Client: The target is the primosome assembly protein PriA from Enterobacteriaceae, possibly just one domain of it: MPVAHVALPVPLPRTFDYLLPEGMTVKAGCRVRVPFGKQQERIGVVVSVSDVSELPLNELKAVVEVLDVEPVFTHSVWRLLLWAADYYHHPIGDVLFHALPIFTAPGAACGERADVVLVCH

The starting binder is a nanobody: EVKLVESGGGLVQPGGSLRLSCAASGSSFRLVIMGWYRQTPGKQRDLVADITIDGDTRYGDSVKGRFTISRDNTKNTVYLQMNSLKPEDTAVYYCYGDLGNTPDYWGQGTQVTVSS

The two are predicted to dock like this:
Amino acid sequence: MPVAHVALPVPLPRTFDYLLPEGMTVKAGCRVRVPFGKQQERIGVVVSVSDVSELPLNELKAVVEVLDVEPVFTHSVWRLLLWAADYYHHPIGDVLFHALPIFTAPGAACGERADVVLVCH
Amino acid sequence: EVKLVESGGGLVQPGGSLRLSCAASGSSFRLVIMGWYRQTPGKQRDLVADITIDGDTRYGDSVKGRFTISRDNTKNTVYLQMNSLKPEDTAVYYCYGDLGNTPDYWGQGTQVTVSS
């Protein structure tokens, strides 16, 4: 069963692994809705997809919903953000989520968010 | 495999205080949420308090103002300071936590008894 490695807006320098339910596919750079903690859902960004996790697969929760058809950053911005998070040892979710209002790729979904101002062109 | 170990339970007089500790081991990942539920015989587990990695807290209504939850993220440990204890606080106290993307992990429980 595929595993999505998801960046979340939390102060931890790691991704969070989720199972991809049967028939669900997602590209790196796309947003997903995932369960997080007790009775909460969060929006995250998929960093990668693989068949493995450091946790037992039977302990992983699953992705609830894929929100984007295409990545929300351009390929060059994506690589820069991943490099910066690694180089500066900064939480990957902080890096990606602070970048969303500035570097959204052309054609990415636009939407209203209580805590984020999106720039649509 | 995350393992949670509680300590600090025991017998105390009404109006007394106890401090519970719970240490997590068996994972290289820090727990996103840690906290405490309690259970009396024949009842469901009730939230006492929990705390996120960010420091956000929740308290059950019956313990607000009397109990204080805190955590040490470097030790993956959560603490519950219980003040002004009442006989109604008598229960088995269970530590719990999760990594955010997993079901809850639970400790074995520690008995707290408030009695004259």

Where do they meet?

Consultant: Structures and outcomes here are a model's predictions, not measurements. Numbering is sequential along each chain, not by an antibody scheme.

The site is mostly loops. The target offers nonpolar surface at Pro11, Leu12, Phe16, Tyr18, Phe36 and Leu55, exposed backbone at Gly37, and charges including Arg14, Lys38, Glu54 and Glu59. The binder's CDR1 lies against Arg14, Leu55 and Phe36, its CDR2 meets Pro11 and Leu12, and its CDR3 reaches Phe16, Gly37, Lys38 and Glu59. Each mutant is built on and compared with the reference, the best binder so far.

Client: If we swap in D54G+G100A, does the binder hold onto the target any differently?

Consultant: Yes, it is predicted to hold on better, and becomes the reference. In CDR3, Ala100 keeps the glycine's backbone hydrogen bond to target Gly37 and adds a methyl group against target Phe16 and Phe36. In CDR2, Gly54 gives up most of the aspartate's contact with target Pro11. Binder Arg58 also gains a hydrogen bond to the backbone of target Lys38, while binder Leu99 loses one to target Arg14. Filling space beside the aromatic rings plausibly helps, though the two replacements aren't separated.

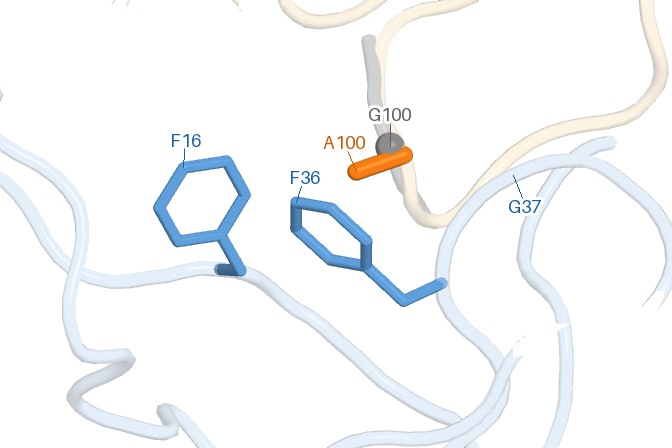
G100A beside target Phe16, Phe36 and Gly37, with the old side chain gray, the new one orange and the target's residues blue. In every panel, a dashed line is a polar contact in that particular model; the discussion ignores those that don't recur across predictions.

Client: After R30M+G54N, how well does this binder bind?

Consultant: Better than before, by prediction, so both carry forward. Where the glycine hardly reached target Pro11, Asn54 rests against target Val10 and hydrogen-bonds to the backbone of Pro9. A small amide suits a loop with exposed backbone. In CDR1, Met30 only grazes the target, as the arginine did, but removing a positive charge near target Arg14 may also help.

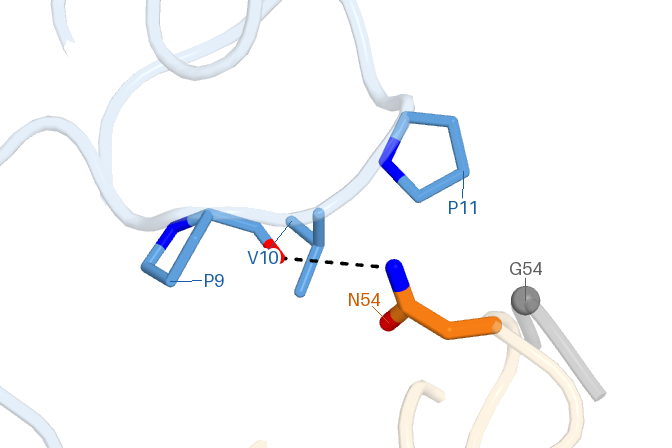
G54N beside target Pro9, Val10 and Pro11.

Client: Is S28T+I53V+D98N+P103A going to bind the target worse?

Consultant: No, the prediction is better, and this is the new reference. In CDR3, Ala103 forms a backbone hydrogen bond with target Glu59, which the proline, lacking an amide hydrogen, merely leaned on. Asn98 settles against target Gly37, which the aspartate only brushed. The shorter Val53 keeps target Leu12 but lets go of Val10 and Pro11, and position 28 stays clear of the target. The CDR3 gains are the likelier explanation.

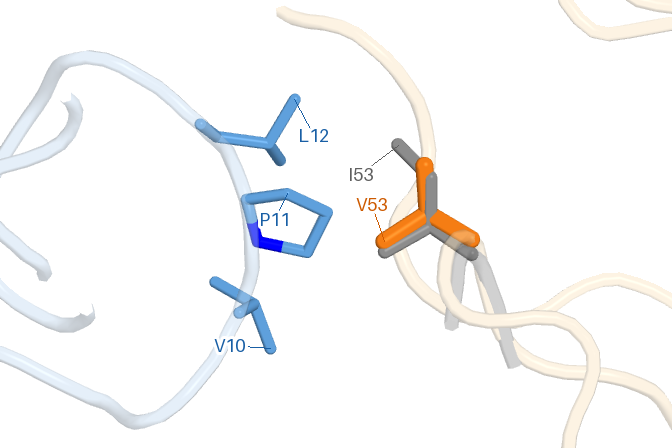
I53V beside target Val10, Pro11 and Leu12.

Client: Does F29L+D50S+Y96T+L99V change the binder's hold?

Consultant: Yes, it is predicted to lose a great deal of hold. Binder Phe29 spans target Arg14, Glu54 and Leu55, whereas leucine reaches only Arg14. Val99 falls short of target Leu55, and Thr96 loses the tyrosine's contact and backbone hydrogen bond with target Lys38. Ser50, like the aspartate, skims target Gln40. The smaller side chains seem to loosen two separate patches at once.

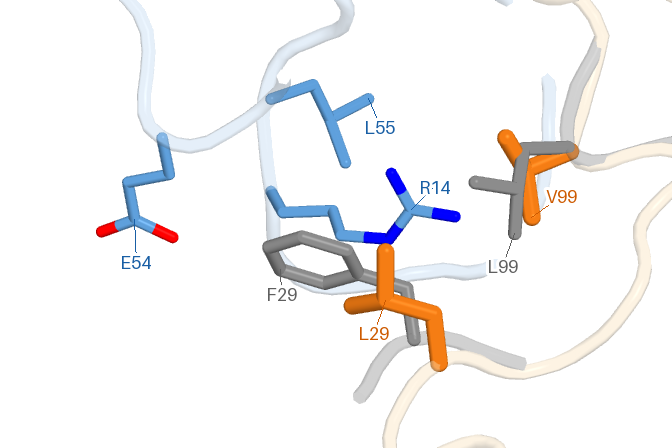
F29L+L99V beside target Arg14, Glu54 and Leu55.

Client: How well does it bind after Y96F+L99A?

Consultant: Far less well, the model predicts. Phe96 lacks the hydroxyl that can bond to the backbone of target Lys38, and its ring loses contact too. Ala99 no longer reaches target Leu55, and the unchanged binder Phe29 also slips off Glu54 and Leu55. That suggests Leu99 helps seat Phe29.

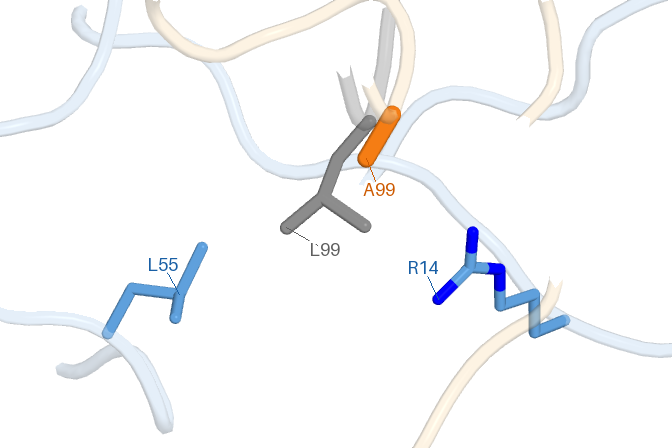
L99A beside target Arg14 and Leu55.

Client: Is F29R+V53F+N98F+D104Y going to bind worse?

Consultant: Yes, far worse in the prediction, with no reliable placement on the target, so the new contacts are unknown. Arg29 would bring a positive charge near target Arg14, and Tyr104 cannot make the aspartate's salt bridge to target Lys38. Phe53 and Phe98 add bulk where smaller residues meet target Leu12 and Gly37. Any of these could be responsible.

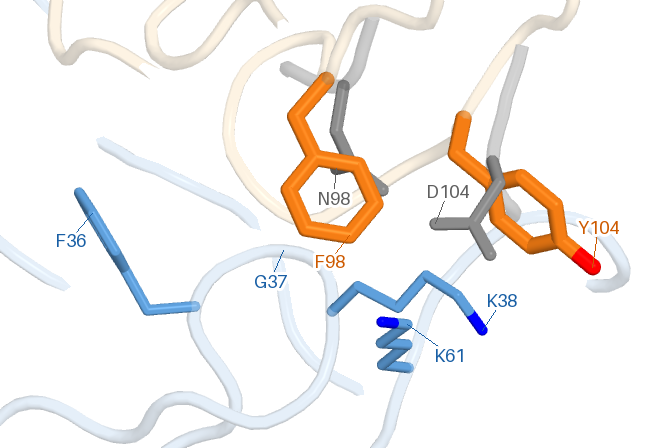
D104Y+N98F laid onto the earlier design's pose, beside target Phe36, Gly37, Lys38 and Lys61.

Client: With F29S+M30I+T52L+R58N, does it hold on any differently?

Consultant: Yes, its predicted hold weakens. Ile30 and Leu52 turn glancing contacts into firmer ones with target Leu12 and Phe36, respectively. But Ser29 retains only a faint touch on target Arg14, and Asn58 loses the arginine's bond to the backbone of target Lys38 and most of its contact with Gln40. The added nonpolar contacts apparently don't cover those losses.

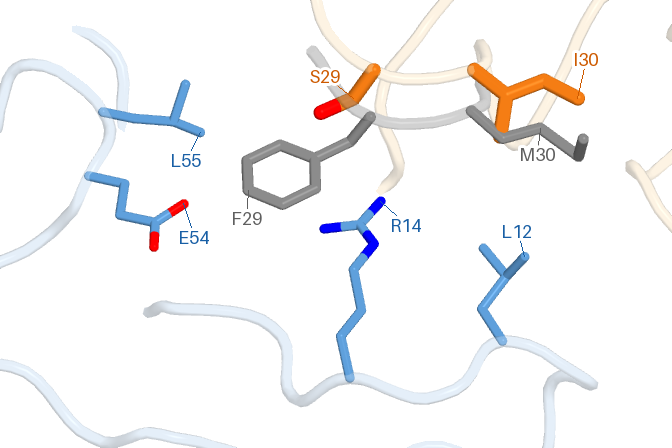
F29S+M30I beside target Leu12, Arg14, Glu54 and Leu55.

Client: After I33S+N98Y+L99W+D104E, how well does it bind?

Consultant: Much less well is the prediction, and the model can't place it with confidence. Ser33 removes the nonpolar side chain that meets target Phe36, and Glu104 lengthens the partner of target Lys38. Tyr98 and Trp99 put large rings where the reference fits against target Gly37 and Leu55. Crowding is plausible, but remains a guess.

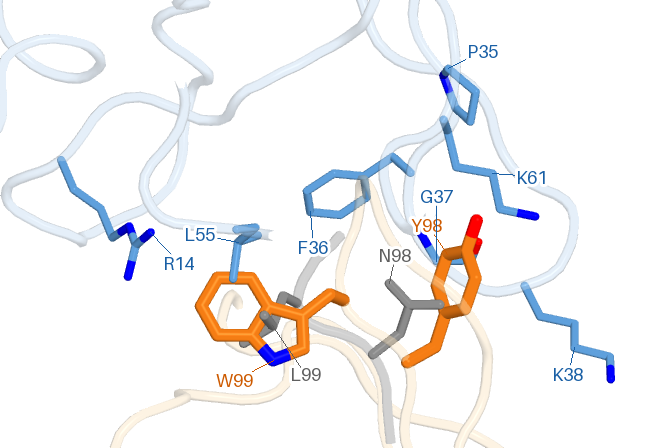
N98Y+L99W beside target Arg14, Phe36, Gly37, Lys38 and Leu55.

Client: Will N98E+N101R bind worse?

Consultant: Yes, it is expected to be far worse, again without a dependable binding position. In the reference, binder Asn101 nestles against target Phe16 and Tyr18 and hydrogen-bonds to the backbones of Asp17 and Lys61. A long, charged arginine may not fit that niche, and Glu98 puts a charge where a neutral amide meets target Gly37.

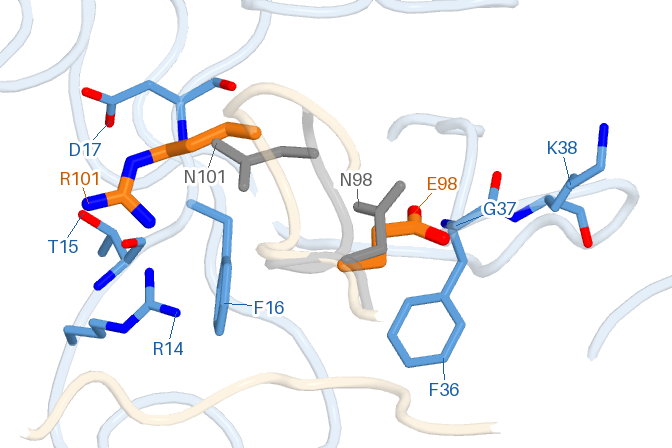
N101R+N98E laid onto the earlier design's pose, beside target Phe16, Asp17, Phe36 and Gly37.

Client: If we swap in L99R+A103P, is the hold any different?

Consultant: Yes, it is predicted to slip. Arg99 only skims target Phe16 and Leu55, and binder Phe29 again loses target Glu54 and Leu55. Pro103 still touches target Glu59 but cannot donate the backbone hydrogen bond. Both the poorer nonpolar fit and the missing bond may matter.

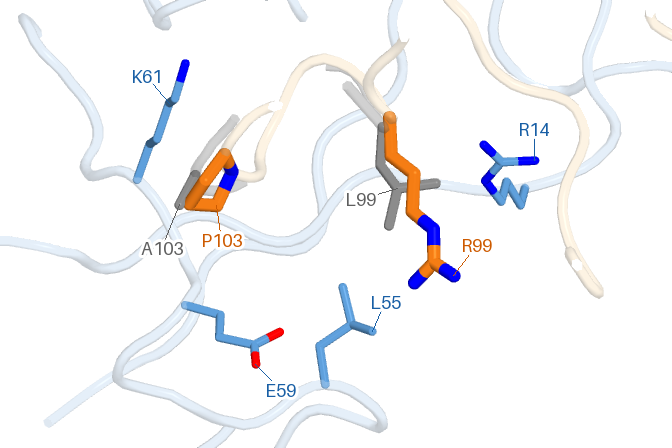
L99R+A103P beside target Arg14, Leu55, Glu59 and Lys61.

Client: How does it bind after D104E+Y105W?

Consultant: Probably less well, going by the model. Glu104 still touches target Lys38, but its salt bridge moves to target Lys61. Trp105 loses the tyrosine's faint contact with target Glu59. Binder Tyr96 no longer lies against Lys38, and binder Phe29 leaves target Leu55. Keeping the charge seems insufficient when the reach changes, though the tryptophan may share the blame.

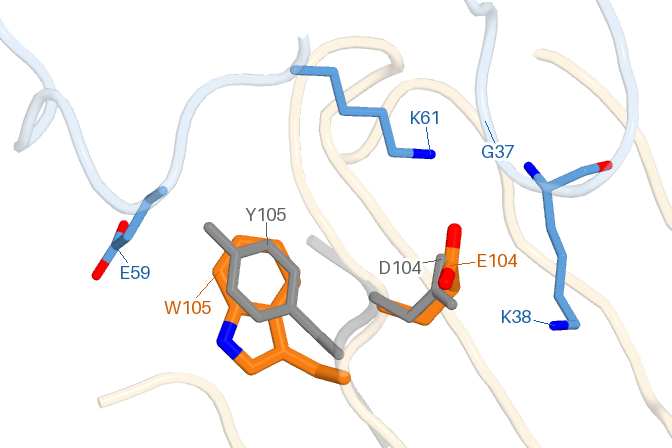
D104E+Y105W beside target Gly37, Lys38, Glu59 and Lys61.

Client: Is D50Y+Y96E going to bind worse?

Consultant: Yes, far worse by prediction. Glu96 gains a salt bridge to target Lys38, but the tyrosine's ring contact and backbone bond go, and binder Tyr37 and Arg58 also let go of that lysine. Tyr50 loses the aspartate's light touch on target Gln40. One more ion pair apparently cannot replace the close fit around Lys38.

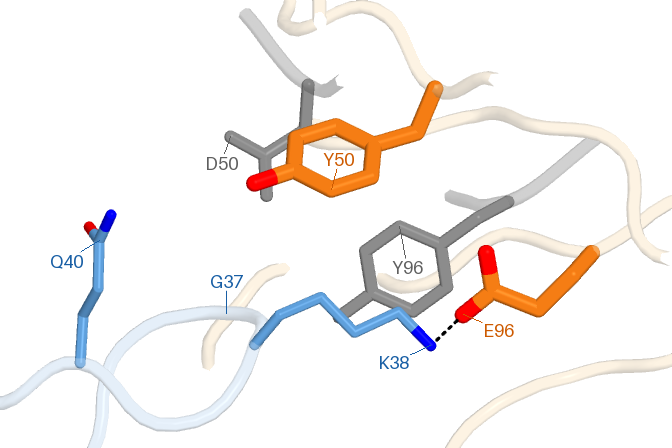
Y96E+D50Y beside target Gly37, Lys38 and Gln40.

Client: Does V32Y+D50E alter the hold?

Consultant: Yes, the computed hold is weaker. In CDR1, Val32 meets both target Phe16 and Phe36, while tyrosine trades Phe16 for Gly37. Glu50 makes no lasting contact. Binder Ile33 loses target Phe36 and binder Arg58 its bond to target Lys38, although CDR3 gains hydrogen bonds to target Arg14 and Glu59. The larger ring may shift the binder off its seat.

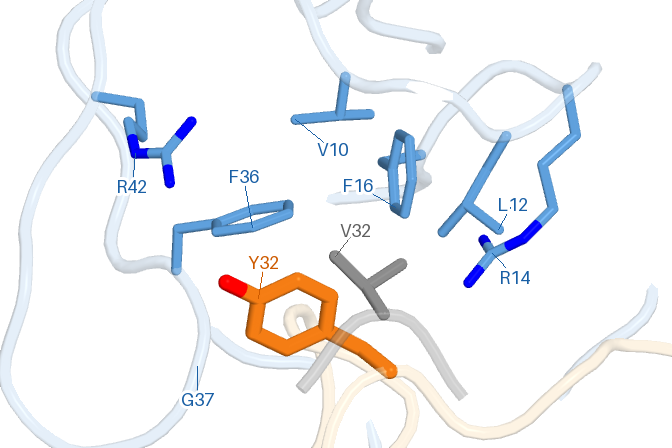
V32Y beside target Phe16, Phe36 and Gly37.

Client: After T52Y+N54V+R58N+A100H, how well does it bind?

Consultant: Far less well in the model, which finds no convincing arrangement for the pair. His100 probably overfills the space a methyl occupies between target Phe16 and Phe36. But Tyr52 also adds bulk near Phe36, Val54 replaces the amide beside target Val10 and Pro11, and Asn58 shortens the reach toward target Lys38, so the cause is uncertain.

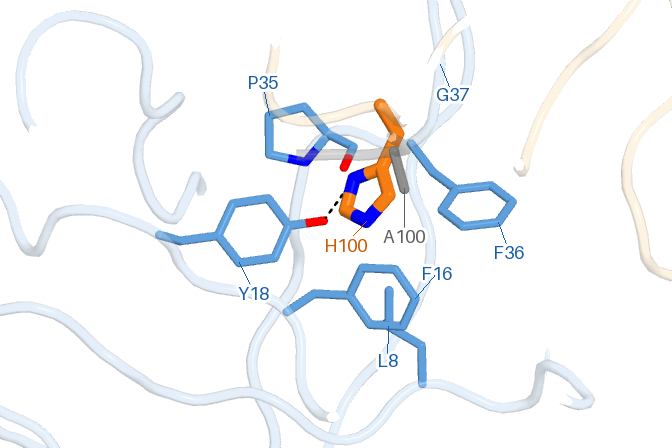
A100H beside target Phe16, Tyr18, Phe36 and Gly37.

Client: Is T28S+M30R+A100G+A103P going to bind worse?

Consultant: Yes, the prediction is far worse. All four restore starting residues, and contacts at 28 and 30 are unchanged. Gly100 keeps its bond to target Gly37 but loses Phe16 and Phe36, and Pro103 loses the bond to target Glu59. Binder Ile33 and Arg58 also lose contacts that first appeared alongside Ala100. This supports a role for the two alanines, without separating them.

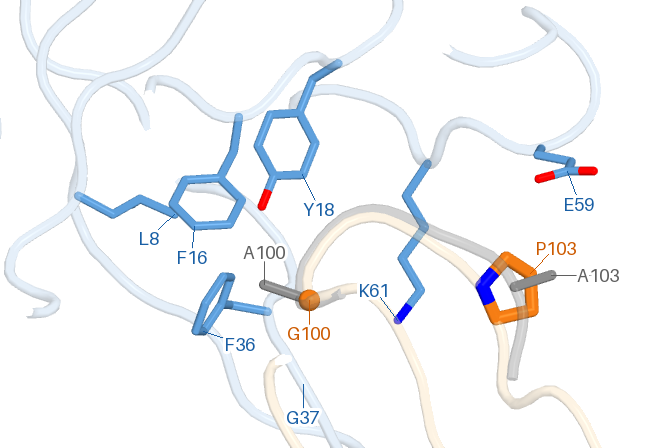
A100G+A103P beside target Phe16, Phe36, Gly37 and Glu59.

Client: With F29S+V53S, does it hold on differently?

Consultant: Yes, it is expected to lose hold. Ser29 gives up target Glu54 and Leu55 and scarcely reaches Arg14, while Ser53 only brushes target Leu12. Small polar side chains likely leave these surfaces uncovered.

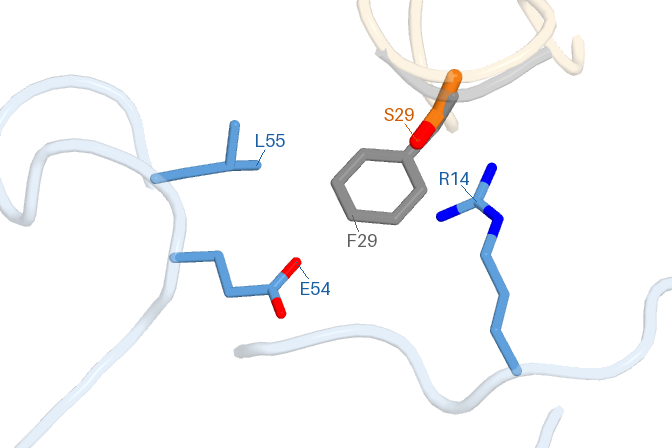
F29S beside target Arg14, Glu54 and Leu55.

Client: And after I33L+L99E, how well does it bind?

Consultant: Much less well, as modelled. Leu33, branched differently from isoleucine, only skims target Phe36 and its neighbors. Glu99 loses target Leu55 and forms no salt bridge with nearby Arg14. Binder Phe29 once more comes away from target Glu54 and Leu55, which fits a need for leucine's nonpolar shape at 99.

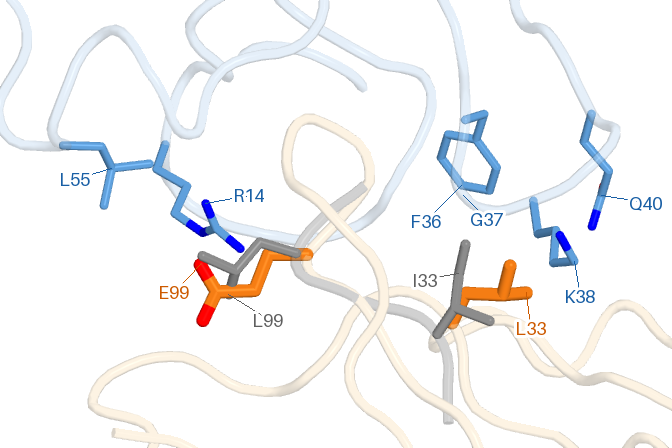
I33L+L99E beside target Arg14, Phe36, Gly37 and Leu55.

Client: Will F29S+M30I+R58N+N98D bind worse?

Consultant: Yes, it is predicted to be far worse. Ile30 gains target Leu12, but Ser29 loses nearly all the ring's contacts, Asn58 leaves target Lys38 and Gln40, and Asp98 loosens from target Gly37. The earlier mutant sharing the first three replacements falls less far. It has Leu52 and Asn98, so either may account for the difference.

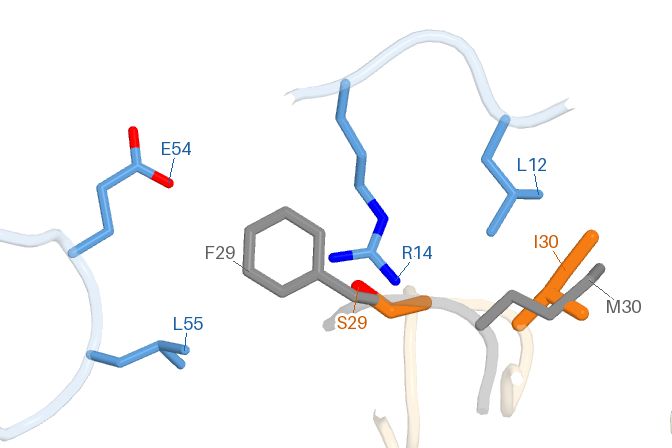
F29S+M30I beside target Leu12, Arg14, Glu54 and Leu55.

Client: If we swap in V53D+N101Q, does the hold change?

Consultant: Yes, the predicted hold drops sharply. Gln101 keeps the asparagine's contacts and adds target Leu55, yet binder Val32 loses target Phe16 and Phe36, and binder Phe29 loses target Arg14. The longer amide may push its neighbors away. Asp53 also puts a charge by nonpolar target Leu12 and largely loses that contact.

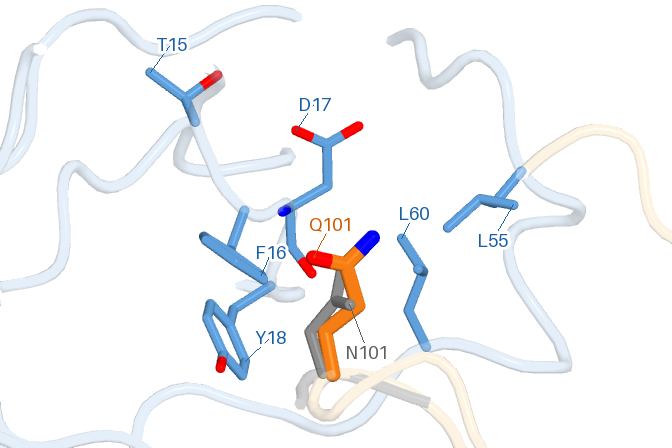
N101Q beside target Phe16, Asp17, Tyr18 and Leu55.

Client: Which design comes out best overall?

Consultant: The one carrying S28T+R30M+I53V+D54N+D98N+G100A+P103A relative to the start. Its predicted binding is far better than the starting binder's, with moderate confidence in the interface.

Its sequence is: EVKLVESGGGLVQPGGSLRLSCAASGSTFMLVIMGWYRQTPGKQRDLVADITVNGDTRYGDSVKGRFTISRDNTKNTVYLQMNSLKPEDTAVYYCYGNLANTADYWGQGTQVTVSS

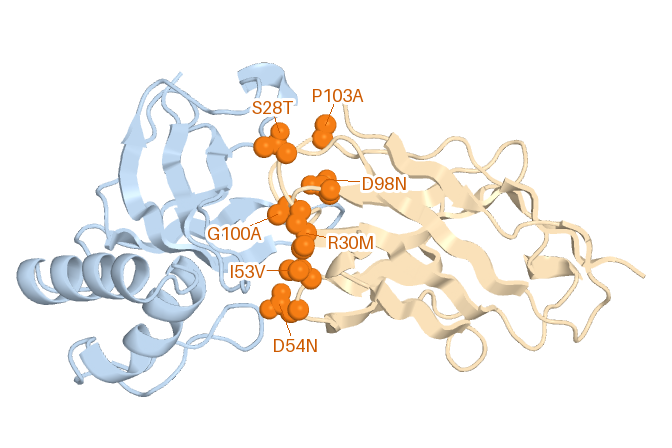
The whole final complex, with the target pale blue, the binder pale orange and side chains that differ from the start as orange spheres.

Client: What does this target want from a binder?

Consultant: The predictions favor a close fit in several patches, though every mutant combines replacements, so individual roles are inferred. Target Phe16 and Phe36 suit the binder's compact nonpolar Ala100, Val32 and Ile33, with Asn101 alongside, bonding to target backbone. Target Leu55 suits the binder's aromatic Phe29 together with Leu99.

Around target Lys38, they favor the binder's Tyr96 with its hydroxyl, the long Arg58 and the short, acidic Asp104, with framework Tyr37 and Trp106 also touching the lysine. They also favor neutral Asn98 against target Gly37, a free backbone amide at 103 for target Glu59, and Val53 and Asn54 along the target loop from Val10 to Leu12.

They argue against shrinking binder positions 29, 96 or 99, adding bulk at 32, 98, 100 or 101, placing charges at 53, 98 or 99, and putting proline at 103.